Side-chain replacements in a nanobody against a cyclic nucleotide-binding domain

A phenylalanine, the first of two neighbors on a helix, marks the site studied here on a cyclic nucleotide-binding domain-containing protein from Chloroflexota. The binder is a nanobody. All structures and binding changes described are a computational model's predictions, not observations.

Target sequence: MSNQVRVFESSTDGENIAAGHVIFSQGDHGDKMYAVQSGEVDILFNGKVVETVGEGGIFGEMAIIDEAPRSAGAVARTDCKIVPVDQKRFLYMVQNTPFFAISVMRVISQRVRKLDRLSYESEQK

Starting nanobody sequence: QVKLEESGGGLVQAGGSLRLSCAASGRSVSDLDVGWFRQTPGKERELVAAILAKSDNTHYADSVKGRFTISRDNAKSTVYLQMNSLKPEDTAVYYCAAFDLARFGLYWGPGTQVTVSS

A model of the two together, with the target as the first chain:
């Protein structure tokens, strides 16, 4: 008997994305966020790279939080492997191990703090 | 793929101690959120203790605070649960679980029985 967790985990190898490939564009419709298994992904707002996300990072989370069009684009900076996470998969993790959701929130919160610092530094010039 | 294997369970008298081990293969335990859960028949599985990847942020259920300690040994790729001052109500099957954020994968061990006799 394969349990629910085992089947879910065994089928979750990431998608390989070649360097330079556009994962999604700003304004696109999307219903998944992505975890970065390996490599680096550039996040672009109005054509400018505003963040590079590496292993253990996530991006595209607003698609499952707000159900809004992509607020930024995502392009592979290097060859990378990314893991698509839809709302069902995210909620399964929260339901079974809610304390581990703190790791997801930490990643997002660190991004917010970095952006706040950059905004402050830009205003000081 | 992460595989987890628990060890260290068994029978112990009240007031005694046990140390559970959760050995991980496939990923370094430093990259995993790891938690110990326990379940008694007819009850939902409950979180006992957890240690988060990178930050070593730890959490304990109120019923075990001050008696149990979770720790991580990256060289051995193992997470430990030191259980002191054991009580009969600590009797349960203890499961190790790990979450790999980079793969968004949740993995469970097969469980180990802890029985505390009075």

Numbering is sequential along each chain and follows no antibody scheme. The nanobody's framework and CDR2 surround that phenylalanine, target Phe99, while CDR3 reaches across target Met93 and Phe100 toward the adjoining strands. Every replacement is in the nanobody, and each mutant is compared with the baseline, the best design so far.

Asp33Tyr, in CDR1, is expected to reduce affinity sharply. The aspartate rests against target Phe100 and hydrogen-bonds to target Ser103, whereas the mutant has no reliable placement. A large ring may be unable to fit where a short polar side chain does.

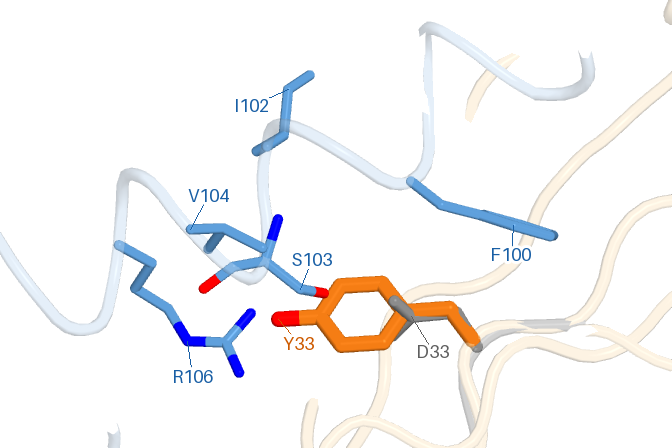
Asp33Tyr, laid onto the earlier design's pose, near target Phe100, Ser103 and Arg106, with the old side chain gray, the new one orange and target residues blue. Here and below, any dashes link polar atoms that lie close in one sampled model; some don't hold up in repeat predictions, and the text doesn't count them.

Leu106Ile, in CDR3, ranks lower. Leucine lies against target Thr97 and Phe100, but isoleucine meets target Tyr92 and Met93 instead. Nanobody Phe99 and Leu101 gain contacts with target Val104 and Val107, respectively, without making up the difference. Since the isomers are similarly hydrophobic, shape probably matters here.

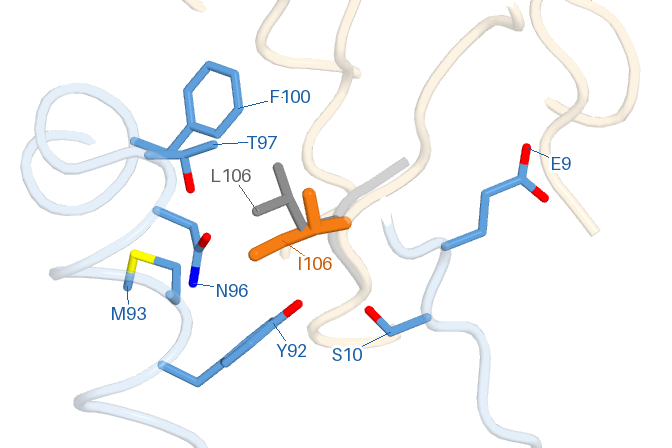
Leu106Ile with target Tyr92, Met93, Thr97 and Phe100.

With Phe99Glu, in CDR3, the modelled interaction gets much weaker. The nanobody's ring sits against target Met93 and Phe100, and the glutamate leaves the complex without a dependable arrangement. Burying a charge among these nonpolar side chains is likely to be costly.

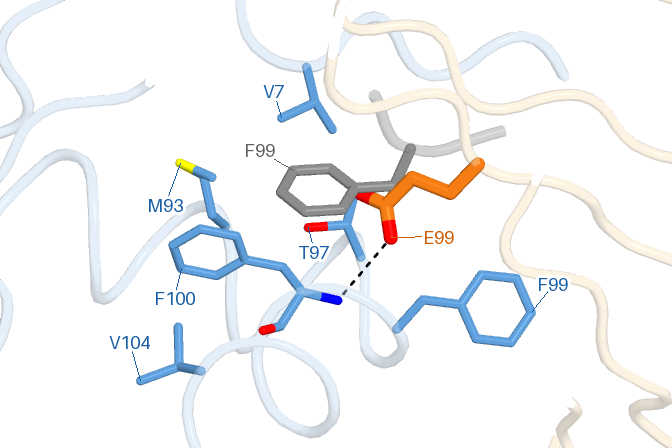
Nanobody Phe99Glu with target Met93, Phe99 and Phe100.

Leu52Pro, in CDR2, is predicted to impair binding. Leucine covers target Phe99 and Ile102, while proline only grazes target Arg106. Lost hydrophobic coverage of the helix is a plausible cause, and proline may also constrain the loop.

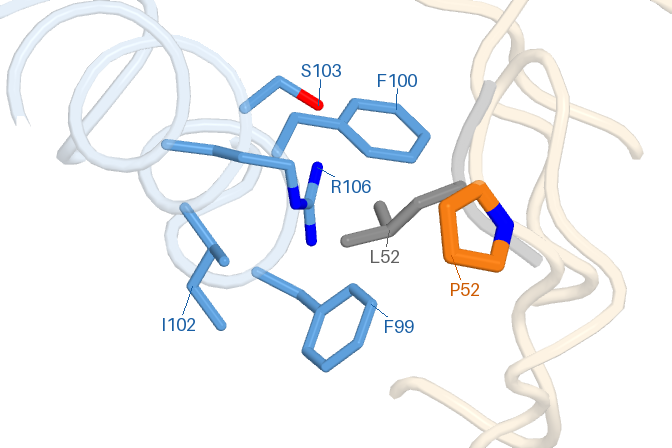
Leu52Pro with target Phe99, Ile102 and Arg106.

Leu106Pro ranks far lower. No trustworthy complex emerges to show what becomes of the contacts with target Thr97 and Phe100. Proline has less reach than leucine and restricts the backbone, and either property could unsettle this end of CDR3.

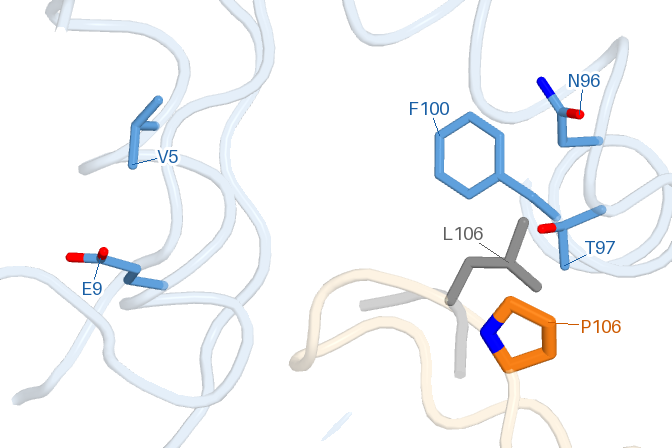
Leu106Pro with target Thr97 and Phe100.

Leu106Tyr is predicted to be very harmful. Tyrosine keeps target Thr97 and Phe100, adds Phe8 and Met93, and hydrogen-bonds to Thr97. However, nanobody Arg103 loses its backbone hydrogen bond to target Arg89, and nanobody Trp108 leaves target Thr97. The larger ring seems to make its contacts at its neighbors' expense.

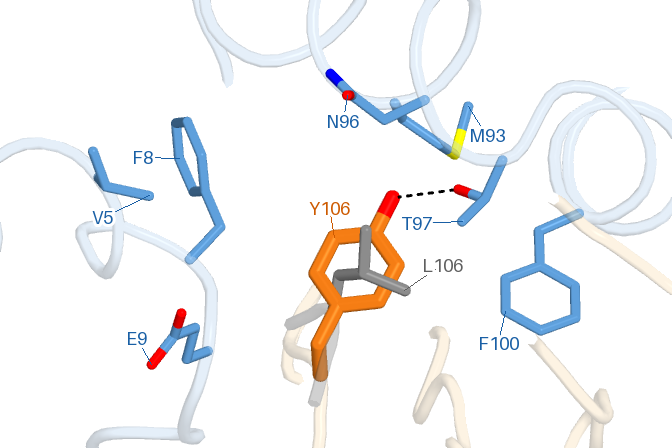
Leu106Tyr with target Phe8, Met93, Thr97 and Phe100.

Gly35Met, in CDR1, is expected to reduce affinity greatly. Glycine only brushes target Phe100, which might suggest a gap to fill, yet the methionine mutant cannot be positioned with confidence. There may be too little room for a long side chain.

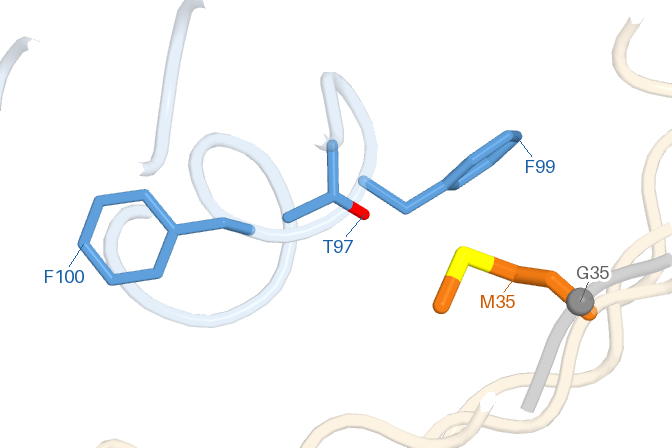
Gly35Met with target Thr97, Phe99 and Phe100.

Phe99Pro is predicted to improve binding and becomes the baseline. Proline gives up target Met93, keeps Phe100, and adds the target's Phe99 and Ser103 as the nanobody shifts position. Nanobody Asp33 moves from target Phe100 to Phe99 and forms a salt bridge with target Arg106, and framework Phe37 also reaches target Phe99. The salt bridge from nanobody Arg27 to target Glu55 is lost, as is the contact of nanobody Leu52 with target Phe99. A compact nonpolar ring may let the nanobody settle better against the helix, though the gain cannot be assigned to any one contact.

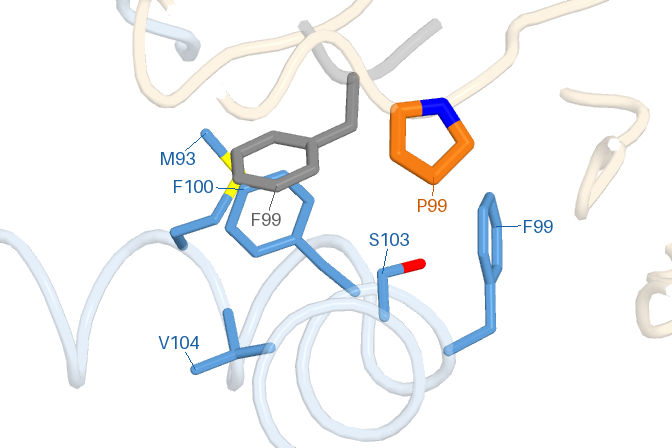
Nanobody Phe99Pro with target Met93, Phe99, Phe100 and Ser103.

The modelled interaction becomes far weaker with Leu101Asn, in CDR3. In the new baseline, leucine lies on target Phe100 and Ser103. Asparagine trades that packing for a hydrogen bond to Ser103, while nanobody Asp33 loses its own bond to that serine. Hydrogen bonds also appear from nanobody Glu44 to target Tyr92, from the nanobody Phe104 backbone to target Arg89, and from nanobody Trp108 to the target Phe8 backbone. They apparently cannot compensate for the missing hydrophobic side chain.

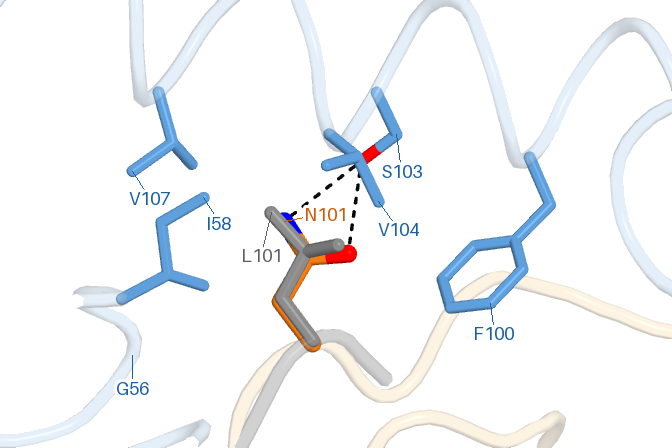
Leu101Asn with target Phe100, Ser103, Val104 and Val107.

Leu106Ser ranks well below the baseline. Leucine now rests on target Thr97, whereas serine merely skims target Glu9, Met93 and Thr97. Gains elsewhere, between nanobody Leu52 and target Ile102, the nanobody Phe104 backbone and target Arg89, and nanobody Trp108 and target Thr97, do not rescue it. Serine is probably too small and polar to stand in for leucine.

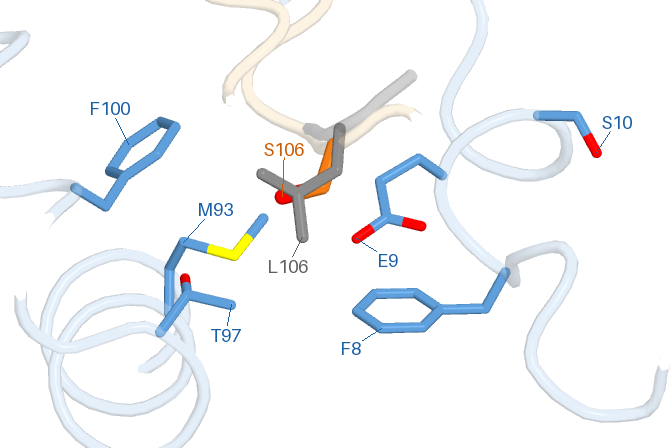
Leu106Ser with target Glu9, Met93 and Thr97.

Arg103Tyr, in CDR3, is predicted to impair binding severely. Both residues lie against target Gln37 and make a backbone hydrogen bond to target Arg89, and nanobody Leu52 gains target Ile102. These contacts do not explain the result. Arginine's charge or flexibility may matter.

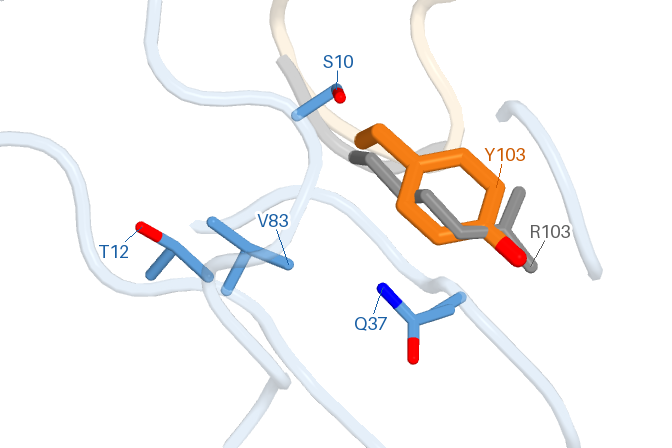
Arg103Tyr with target Thr12, Gln37 and Val83.

A large drop in affinity is expected for Leu106Arg. Arginine retains target Thr97 and hydrogen-bonds to it, reaches target Met93, and makes a backbone-mediated hydrogen bond with target Ser11. The added contacts give no reason for the drop, but a long, charged side chain may fit poorly in this partly nonpolar spot.

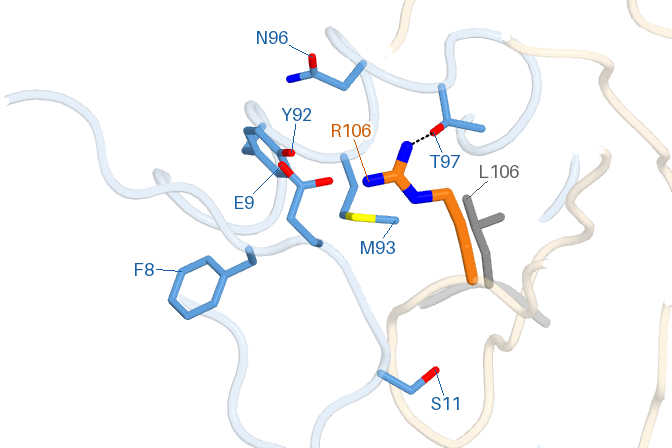
Leu106Arg with target Ser11, Met93 and Thr97.

Leu106Trp also ranks far lower. Tryptophan spreads beyond target Thr97 to Phe8, Met93, Phe99 and Phe100, and nanobody Leu52 regains target Phe99. Wider contact again brings no predicted benefit. Together, the replacements at this position suggest a need for leucine's particular size and shape.

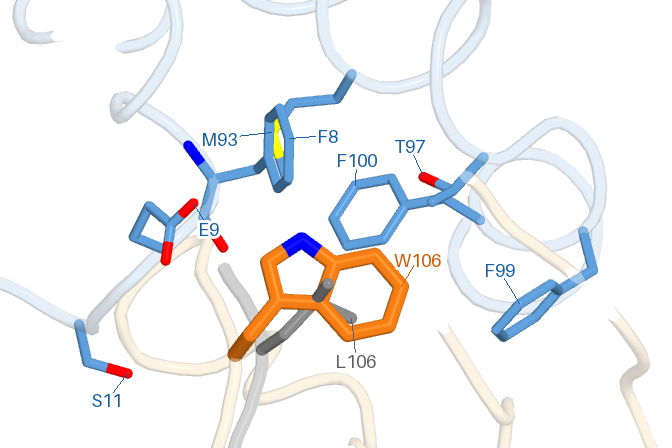
Leu106Trp with target Phe8, Met93, Thr97, Phe99 and Phe100.

Ala102Val, in CDR3, is predicted to be strongly harmful. Alanine lightly touches target Ala35, Val36, Gln37, Glu55, Gly56 and Val83, mostly strand residues, while valine presses on Glu55 and Gly56. So many glancing contacts may indicate a snug recess that a branched side chain overfills.

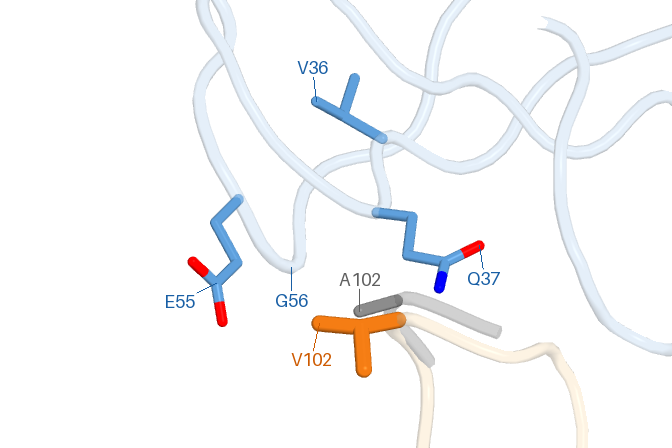
Ala102Val with target Val36, Gln37, Glu55 and Gly56.

Pro99Asn makes the modelled interaction much weaker. Proline fits against target Phe99, Phe100 and Ser103, but asparagine yields no credible placement. As with glutamate earlier, a polar group seems unsuited to this aromatic surface, so small size alone is unlikely to account for proline's advantage.

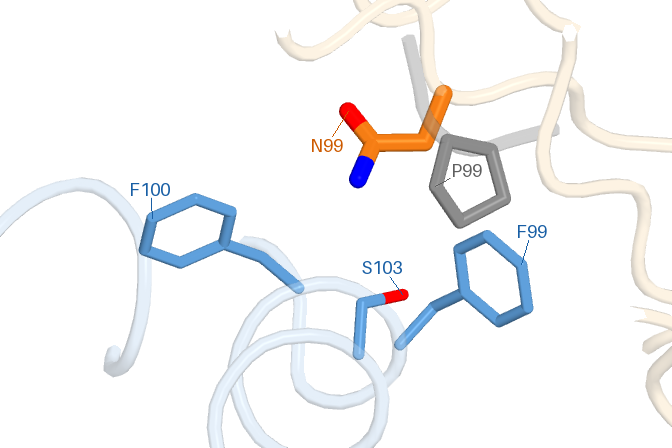
Pro99Asn with target Phe99, Phe100 and Ser103.

Gly105Asp, in CDR3, is expected to enhance affinity and joins Phe99Pro in the baseline. Glycine makes only faint contact with target Met93 and Phe100, while aspartate rests against target Ser11. The nanobody Phe104 backbone recovers the hydrogen bond to target Arg89 seen in the starting design, and nanobody Leu106 returns to target Phe100. Aspartate forms no salt bridge, so the benefit may come from a compatible polar neighbor and a less flexible loop.

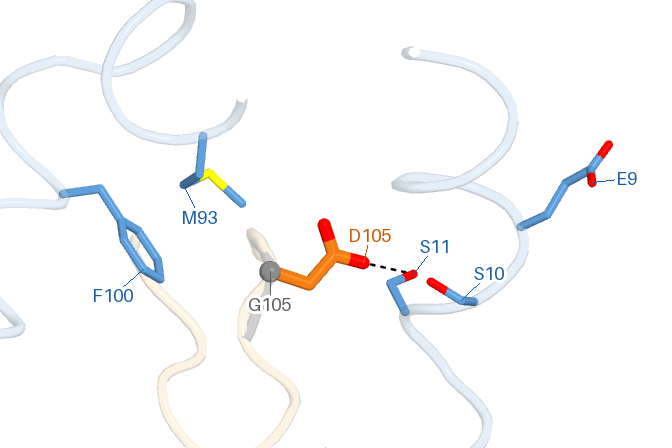
Gly105Asp with target Ser11, Met93 and Phe100.

Phe104Trp, in CDR3, is predicted to be harmless but no real help, and the baseline stays. Both rings nestle among target Met33, Val85, Arg89, Phe90, Met93 and Phe100, and tryptophan also reaches Val104. The backbone hydrogen bonds from nanobody positions 103 and 104 to target Arg89 disappear, and nanobody Leu101 exchanges target Ser103 for Ile58. Extra hydrophobic contact may roughly offset the lost bonds.

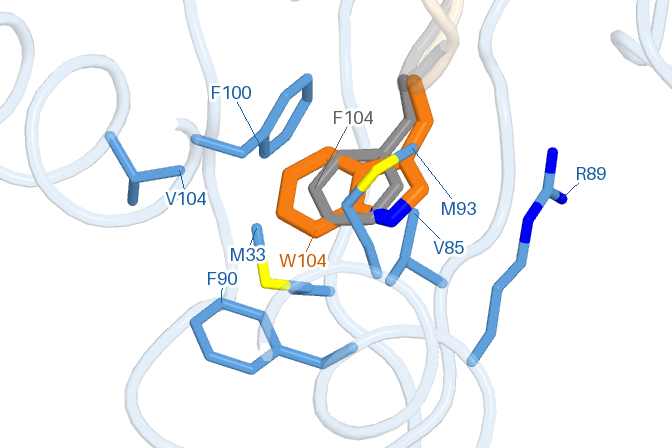
Phe104Trp with target Met33, Val85, Arg89, Phe90, Met93, Phe100 and Val104.

The best design overall carries Phe99Pro and Gly105Asp. It ranks higher than the starting nanobody, and its interface is predicted with confidence.

Final nanobody sequence: QVKLEESGGGLVQAGGSLRLSCAASGRSVSDLDVGWFRQTPGKERELVAAILAKSDNTHYADSVKGRFTISRDNAKSTVYLQMNSLKPEDTAVYYCAAPDLARFDLYWGPGTQVTVSS

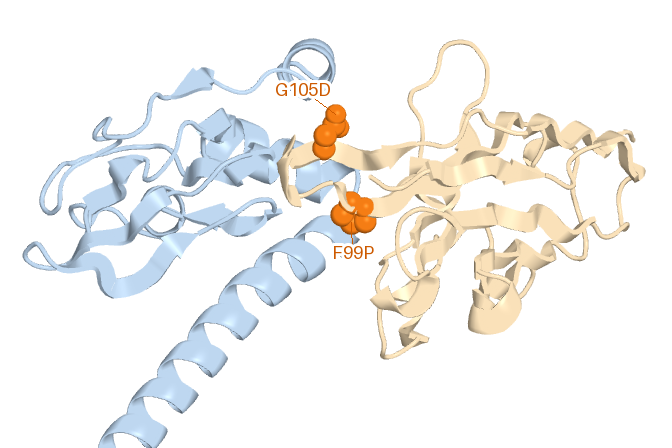
The whole final complex, with the target pale blue, the nanobody pale orange and the side chains that differ from the start as orange spheres.

For this target, the predictions favor closely fitted nonpolar side chains around its Phe99 and Phe100. On the nanobody, that means proline at 99, leucine at 101 and 106, and an aromatic ring at 104 in the hydrophobic pocket lined by target Met33, Val85, Phe90 and Met93. Nanobody Phe37, Leu47 and Ala50 cover target Phe99, although they were not varied. The favored polar residues are nanobody Asp33 facing target Ser103 and Arg106, Arg103 beside target Gln37, and Asp105 beside target Ser11, with the CDR3 backbone bonded to target Arg89.

The predictions argue against added bulk at nanobody positions 33, 35 and 102, polar side chains at 99 and 101, proline at 52, tyrosine at 103, and every tested alternative to leucine at 106. They favor side chains that match the available space over those that simply add contacts or hydrogen bonds.